# An antibody Fv against the toxin RelE

The starting design is an antibody Fv that sits against a helical face of the bacterial addiction module toxin RelE and the loops beside it. All structures and binding effects described here are predicted by computation, and none is measured in a laboratory.

Target sequence: MSRVREIVRSTQFKRDFKKISASGRYSVSDFLEVVNLLAHDIPLPQKNRDHALTGEWKGFRECHIKPDWLLIYEKPQGQLILVLARTGSHSELF

Starting design: VH: QITLKESGPTLVKPTQTLTLTCTVSGFSLTDHAVHWIRQPPGKALEWLGVIWSFGHKVYNAAFMSRLTITKDNSKNQVVLTMNNMDPVDTATYYCARDGNGKFIFAYWGQGTLVTVSS VL: DIQMTQSPSSLSASVGDRVTITCKASQDIFMGVAWYQQKPGKAPKLLIYDASTRHTGVPDRFSGSGYGTDFTFTISSLQPEDIATYFCQQLLLLPSTFGQGTKLEIK

Modelled complex:
């Protein structure tokens, strides 16, 4: 009876996350809160600067877990899933 | 100092509605989410739901049809309402706030035991 | 919902012993585990979060490890005041779920 999206991680996301976790710079629980808001289809607060991407990332969205900690994700139409595509700093992702 | 305190009835009859109030101090409900969690005697904790600072709510699907969480930011109160109580709902009910990390419950109320029986 | 399977359900150990408790998640939860201590009649007390980070004020004898699905909580040298029930929590996805607990006794 749960209406929560299944979380699906790309191979590159797994690498990205391992790297940022090992850095020790950020609390993983801040990331998990954003993921829960997304998985439950709750609009992200203004501070997360959630927005659609264009160009090569068309169809994906970007939000900020922290000012320089980004999450690139997708909610494919017709599927109850949340795809985590990339995470990291601006310089690492763009 | 951050505190949370649950208040309300300790004995409820089957089919009645339970209303519990969590009164918070030392932080603002506009800055932090508050969760409700219960523990049946001798059993594991069960997460019931959350109300975020911005007012959105998530309920555990197992209780969703009977459960309402509301808040009054100015009164520092979060209210749990659970309809159609049954003896299996006998538990200690807690409100909790996250620590500096989210969903990590660093601050708990003392809990209130609610017994559901005839 | 993500299930947390904790073992053992109870254990008895002597002061000074190393105690190990495990939790297994039904799916990959990264390092999204917290560990709590609960004494009878009291609210849970947070010990460890993000699998291995000690909460402020928690003694060094308490530690945690793991990533993915398999997580371990350790008391390196058991003290008399450590009599309690210990349990894990998955942090990845609401509804948050908890292990059934391990009742720790000192013999």
């Amino acid at each position: 009876m749960s209406r929560v999206r299944e979380i699906v991680r790309s191979t590159q996301f797994k690498r990205d996350f391992k790297k940022i976790s090992a850095s020790g710079r950020y609390s993983v629980s801040d990331f998990l809160e954003v993921v829960n808001l997304l998985a439950h289809d709750i609009p992200l607060p203004q501070k997360n600067r959630d927005h659609a991407l264009t160009g090569e990332w068309k169809g994906f969205r970007e939000c900020h877990i922290k000012p320089d900690w980004l999450l690139i994700y997708e909610k494919p139409q017709g599927q109850l899933i949340l795809v985590l595509a990339r995470t990291g700093s601006h310089s690492e992702l763009f | 100092q951050i505190t949370l305190k649950e208040s309300g009835p300790t004995l409820v009859k089957p089919t009645q509605t339970l209303t519990l109030t969590c009164t918070v101090s030392g932080f603002s409900l506009t800055d932090h989410a508050v969760h409700w969690i219960r523990q049946p005697p001798g059993k594991a904790l069960e997460w019931l739901g959350v109300i975020w600072s911005f007012g959105h709510k998530v309920y555990n699907a197992a209780f969703m049809s009977r459960l309402t969480i509301t808040k009054d930011n100015s009164k520092n109160q979060v209210v749990l309402t659970m309809n159609n109580m049954d003896p299996v709902d006998t538990a200690t009910y807690y409100c909790a706030r996250d620590g500096n990390g989210k969903f990590i419950f660093a601050y708990w109320g003392q809990g209130t035991l609610v017994t559901v029986s005839s | 919902d993500i299930q947390m399977t904790q073992s053992p359900s109870s254990l008895s150990a002597s002061v000074g012993d190393r105690v190990t408790i495990t939790c297994k998640a039904s799916q990959d939860i990264f390092m999204g585990v917290a560990w709590y201590q609960q004494k009878p009649g009291k609210a849970p007390k947070l010990l460890i979060y993000d699998a291995s980070t000690r909460h402020t004020g928690v003694p060094d004898r308490f530690s945690g490890s793991g990533y993915g699905t398999d997580f371990t909580f350790t008391i390196s040298s058991l003290q008399p005041e450590d009599i309690a029930t210990y349990f894990c929590q998955q942090l990845l996805l609401l509804p948050s779920t908890f292990g059934q607990g391990t009742k720790l006794e000192i013999k």

Binder residues carry H: or L: for the heavy or light chain, each numbered sequentially. Residues without a prefix belong to the target.

In the center, the backbone of CDR-L3 hydrogen bonds to Asn36 through L:Leu92, and to Asn36 and His40 through L:Leu94. Nearby, H:Lys102 and H:Phe103 of CDR-H3 lie along the same helix. On one flank, CDR-H2 covers Leu37, Ile42, Pro43 and Pro45. On the other, CDR-L1 meets Phe17, Val28 and Phe31, and L:Asp28 forms a salt bridge with Arg9.

Each variant is compared with the baseline, the best design so far. Its swaps carry forward only if it improves on that baseline.

## The light-chain loops and their surroundings

Due to H:H56F, L:M31L, L:L92F and L:L94Y, the predicted interaction is severely undermined. L:Phe92 reaches Leu32, and H:Phe56 keeps the histidine's partners. L:Tyr94 rests against Asn36 and His40 but loses the backbone hydrogen bond to His40, while L:Leu31 lets go of Phe17. These losses may outweigh the new contacts, though no single swap can be blamed.

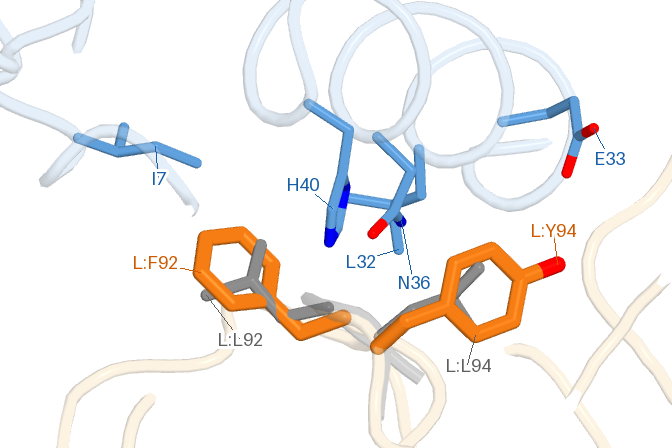
L:L94Y and L:L92F near Ile7, Leu32, Asn36 and His40, with old side chains gray, new ones orange and target residues blue. Only one of the repeated predictions is pictured each time, with dashes for its possible hydrogen bonds; a bond that most other predictions lack is treated as absent in the text.

Owing to H:N100I, H:I104P, L:D50A and L:L94I, the modelled complex weakens. L:Ile94 keeps both backbone bonds and adds packing against His40, and H:100 has no steady contact either way. The faint contacts of H:Ile104 and L:Asp50 vanish, and H:Phe103 leaves Glu33 and Asn36. Proline restricts the backbone, so it may be displacing its neighbor.

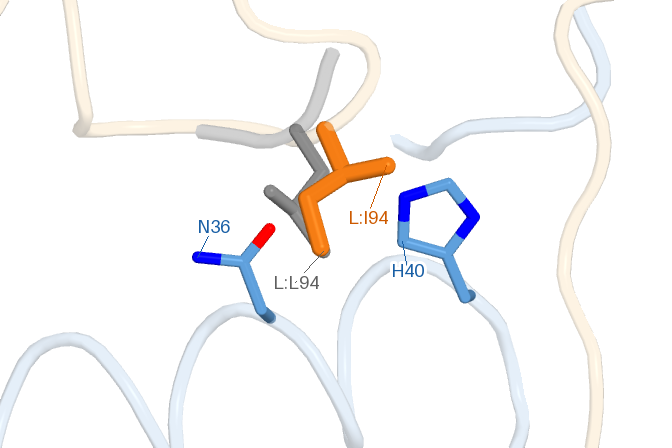
L:L94I beside Asn36 and His40.

In silico, the affinity of the variant with H:K57W and L:F30Y declines relative to the baseline. H:Trp57 reaches Met1, where lysine only grazed Ile42. L:Tyr30 gains a hydrogen bond to Arg9 but loses Phe31, and L:Met31 loses Phe17. A hydroxyl may suit this hydrophobic patch poorly, although the tryptophan could also be responsible.

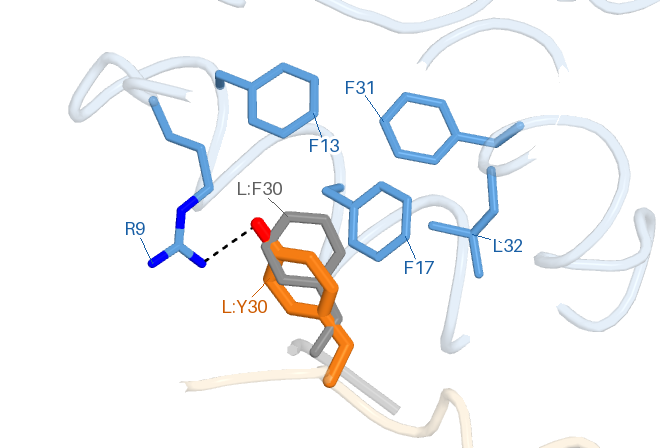
L:F30Y among Arg9, Phe17 and Phe31.

Due to L:L93Y and L:L94N, the computed interaction is greatly undermined. In the baseline, L:Leu93 lies against Val4 and Ile7, while L:Leu94 bonds to the helix. The variant has no reliable placement, so its contacts cannot explain the loss.

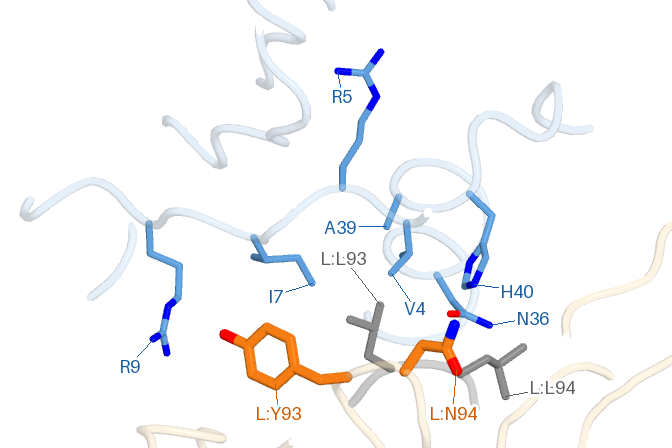
L:L93Y and L:L94N with Val4, Ile7, Asn36 and His40.

Owing to L:M31I, L:D50H, L:L93N and L:L94S, the complex is predicted to weaken sharply. Again the binding geometry is uncertain. The same two leucines are replaced, now both by small polar residues, which suggests that this loop needs hydrophobic side chains. The other swaps, including removal of the methionine that covers Phe17 and Val28, may contribute.

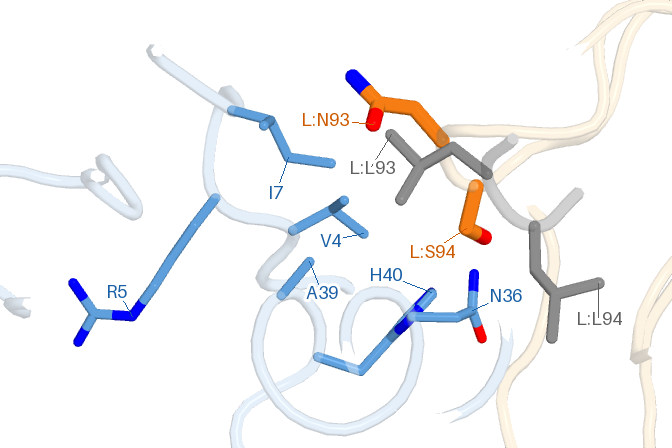
L:L94S and L:L93N with Val4, Ile7, Asn36 and His40.

## Around the start of the target helix

In silico, affinity improves over the baseline with H:K102G and L:T53K. H:Lys102 lay against Ser29 and Glu33, whereas glycine makes a backbone hydrogen bond to Glu33. L:Lys53 brushes Tyr26, where threonine had no steady partner, and L:Asp50 gains a hydrogen bond to Ser29. Removing a long side chain may let the loop settle closer to the helix, but the two swaps are not separated. Both carry forward.

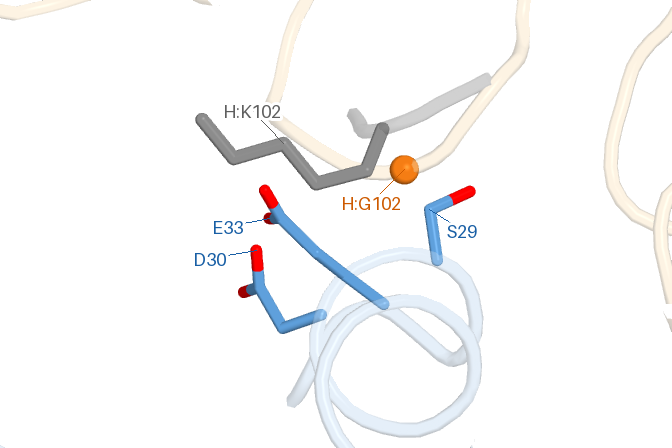
H:K102G beside Ser29, Asp30 and Glu33.

Due to L:F30M, the predicted interaction is reinforced. Methionine keeps Arg9 and Phe17 but gives up Phe31. Meanwhile, L:Asp50 gains packing and a hydrogen bond at Val28, and L:Lys53 bonds to the backbone of Tyr26. A flexible, nonpolar side chain plausibly lets the light chain seat itself better than a rigid ring does. This swap joins the baseline.

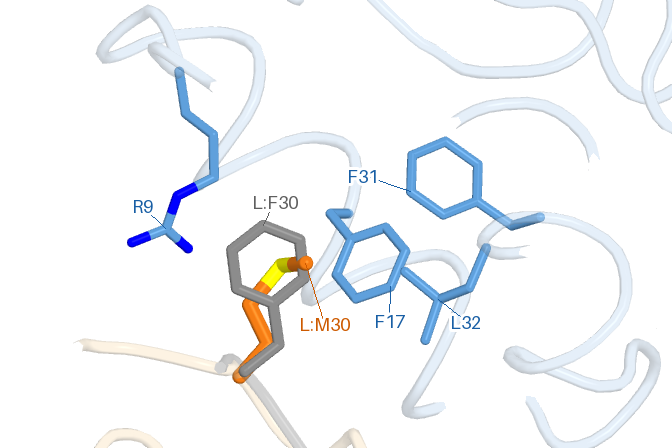
L:F30M among Arg9, Phe17, Phe31 and Leu32.

## The heavy-chain loops and the His40 end of the helix

Owing to H:V58L, the side chain grows by one carbon, and the modelled complex stays about as stable as before. Leucine touches His40 just as valine does. H:Phe103 loses Glu33 and L:Lys53 loses its bond to Tyr26, at no evident cost.

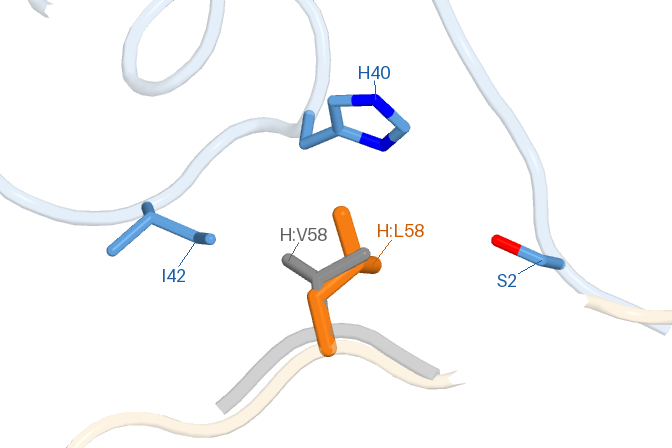
H:V58L near Ser2, His40 and Ile42.

In silico, the H:A106G variant's affinity is on par with the baseline. Neither residue makes a lasting contact with the target, so the methyl group appears dispensable.

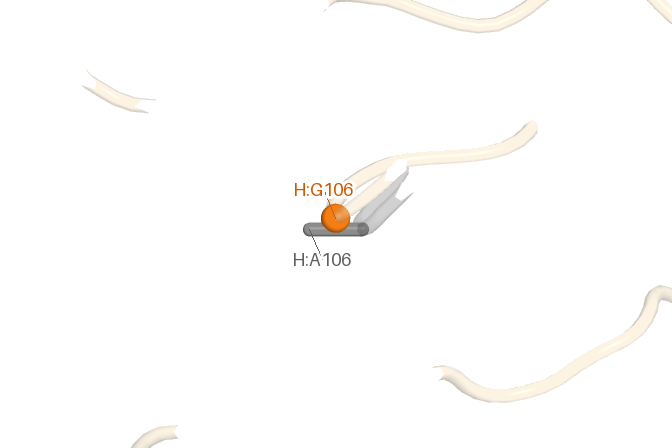
H:A106G, with no target residue close enough to draw.

With H:F54H and H:K57M, the predicted interaction is essentially undisturbed. H:His54 keeps Pro45 and trades packing against Leu37 and Ile42 for a hydrogen bond to the backbone of Pro43. H:Met57 only grazes Ile42, as lysine does. The polar gain may offset the hydrophobic loss, and the baseline stands.

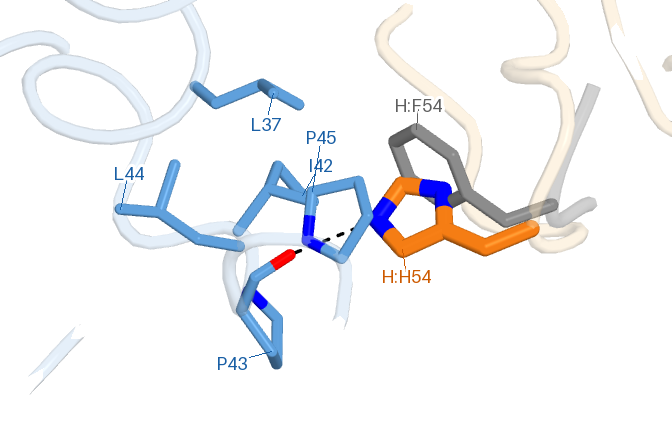
H:F54H beside Leu37, Ile42, Pro43 and Pro45.

Owing to L:L94N, the computed complex weakens. Asparagine touches His40 but loses leucine's packing against Asn36 and both backbone hydrogen bonds. H:Phe103 also slips off Glu33. This single swap shows that backbone bonds can depend on the side chain, probably because its packing holds the loop in position.

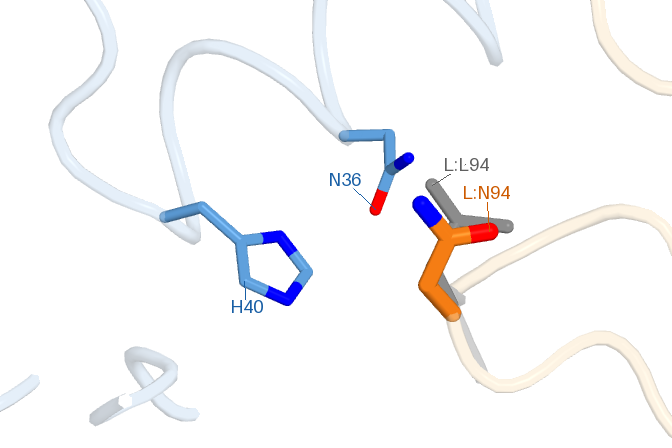
L:L94N beside Asn36 and His40.

In silico, the variant with H:W52F, H:F54W, L:L91Y and L:L94F improves on the baseline's affinity. L:Phe94 keeps both backbone bonds and rests against His40 as well as Asn36. L:Tyr91 settles against Leu32, which leucine hardly reached. Elsewhere, H:Gly102 gains a backbone-to-backbone bond with Ser29, and L:Met30 reaches Phe31.

CDR-H2 gives up contacts in return. H:Phe52 keeps Leu37 but loses Ile42 and the hydrogen bond to Glu33, and H:Trp54 retains only Pro45. A closer fit along the helix may outweigh these losses, but the credit belongs to the group. All four swaps carry forward.

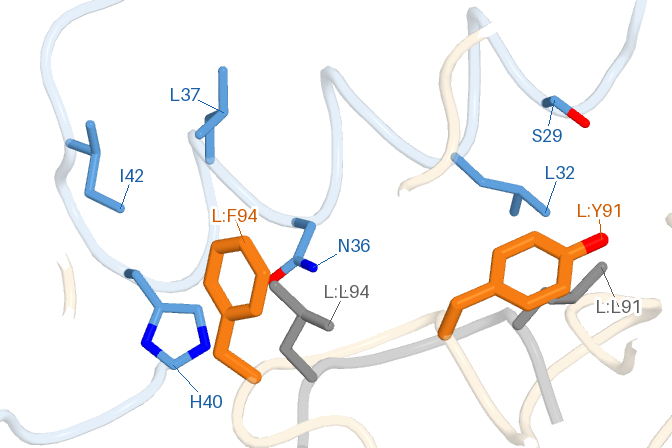
L:L94F and L:L91Y along Ser29, Leu32, Asn36 and His40.

## The rim and center of the interface

With L:H55F, the modelled interaction is undisturbed. Neither histidine nor phenylalanine engages the target steadily from this CDR-L2 position, consistent with the lack of effect.

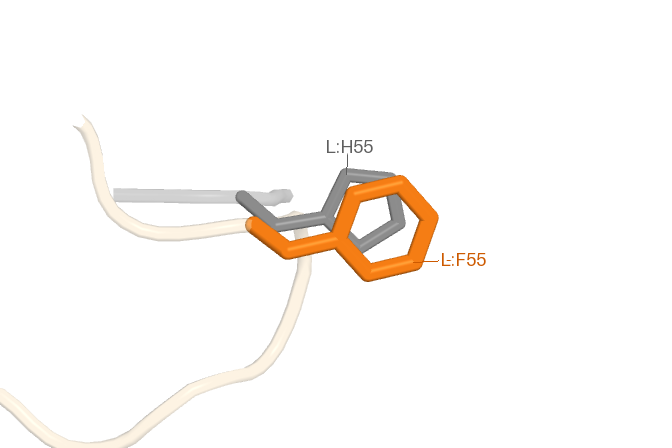
L:H55F, with no target residue near enough to show.

After H:A33Q and L:M31L, the complex is predicted to hold much as before. H:Gln33 in CDR-H1 just reaches Glu33, where alanine has no steady contact. L:Leu31 covers Phe17 and Val28 as methionine does, suggesting that either hydrophobic side chain serves in this setting.

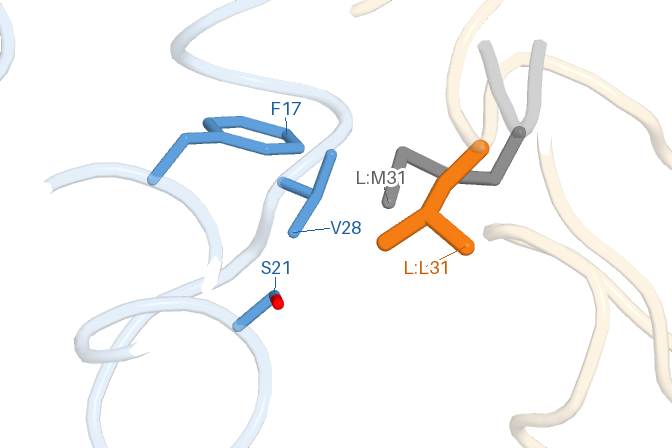
L:M31L beside Phe17, Ser21 and Val28.

In silico, affinity falls far below the baseline with H:G101E, H:F103Y, L:D50G and L:F94A. No dependable binding geometry emerges, so only the old contacts offer clues. The swaps remove the L:Phe94 ring from Asn36 and His40, strip the L:Asp50 side chain from Val28 and Ser29, and add a hydroxyl to the ring against Glu33 and Asn36. Glutamate at H:101 could also be repelled by Asp30 and Glu33. Any of these might contribute.

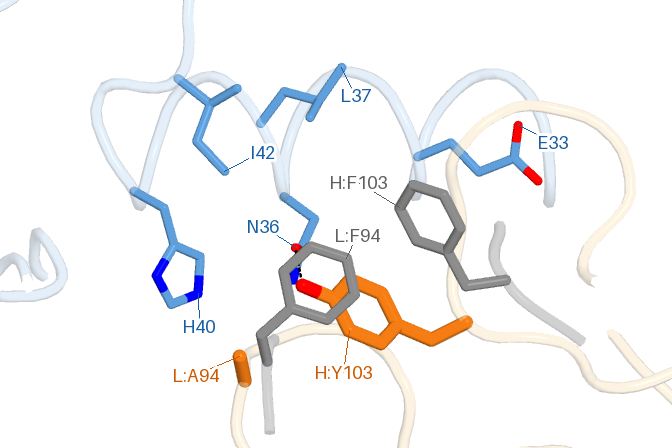
L:F94A and H:F103Y with Glu33, Asn36, Leu37 and His40.

With H:H56Y and L:M31L, the computed interaction is largely undisturbed. H:Tyr56 adds Pro43 to the histidine's contact with Ile42, and L:Leu31 again keeps Phe17 and Val28. L:Asp50 gains hydrogen bonds while H:Gly102 loses its bond to Ser29, changes that may cancel out.

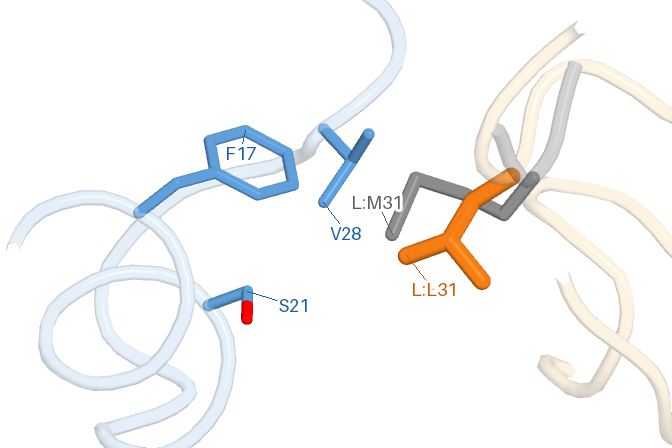
L:M31L with Phe17, Ser21 and Val28.

After H:A33Q and H:H56Y, the modelled complex stays about as strong as before. Glutamine again skims Glu33, and tyrosine again spans Ile42 and Pro43. These added contacts bring no clear benefit, so neither swap is kept.

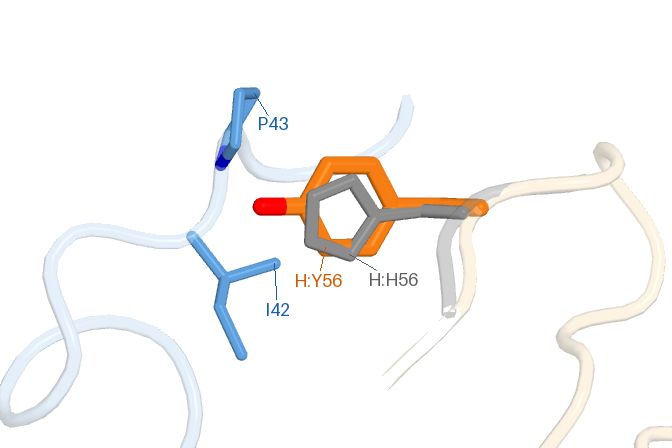
H:H56Y beside Ile42 and Pro43.

## What this face of RelE wants

The best design carries H:W52F, H:F54W, H:K102G, L:F30M, L:T53K, L:L91Y and L:L94F. It is predicted to bind far better than the starting design, and its interface is modelled with confidence.

Final design: VH: QITLKESGPTLVKPTQTLTLTCTVSGFSLTDHAVHWIRQPPGKALEWLGVIFSWGHKVYNAAFMSRLTITKDNSKNQVVLTMNNMDPVDTATYYCARDGNGGFIFAYWGQGTLVTVSS VL: DIQMTQSPSSLSASVGDRVTITCKASQDIMMGVAWYQQKPGKAPKLLIYDASKRHTGVPDRFSGSGYGTDFTFTISSLQPEDIATYFCQQYLLFPSTFGQGTKLEIK

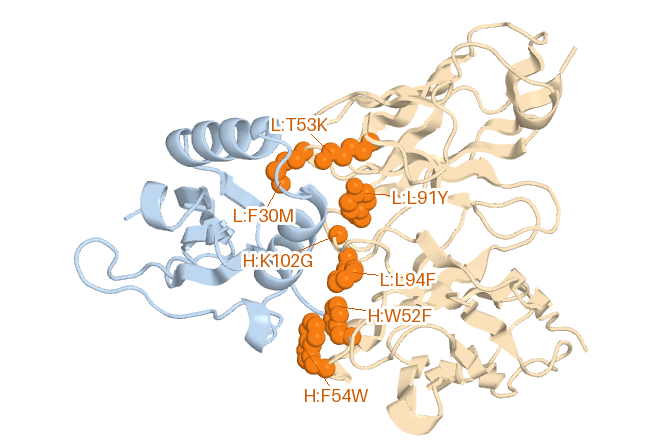
The whole final complex, with the target pale blue, the binder pale orange and the side chains that differ from the start as orange spheres.

The predictions favor a binder that holds the helix through backbone hydrogen bonds supported by packing. L:92 and L:94 anchor Asn36 and His40, with leucine or phenylalanine serving at L:94. Beside them, the best design places L:Tyr91 against Leu32 and L:Leu93 against Val4. Further along the helix, it uses glycine at H:102 to bond to Ser29 and Glu33, phenylalanine at H:103 to cover Glu33 and Asn36, and aspartate at L:50 to bond to Ser29.

On the flanks, the predictions favor flexible methionine at L:30 and accept methionine or leucine at L:31, while acidic L:Asp28 pairs with Arg9. Aromatic residues in CDR-H2 cover Leu37, Ile42 and Pro45, with some freedom in the choice of ring.

The clearest thing to avoid is asparagine at L:94. Serine, alanine, isoleucine and tyrosine there appear only in poorer variants, as do replacements of L:Leu93 and L:Asp50, though always alongside other swaps. Extra contacts at the rim bring little predicted gain, so preserving the backbone bonds to the helix comes first.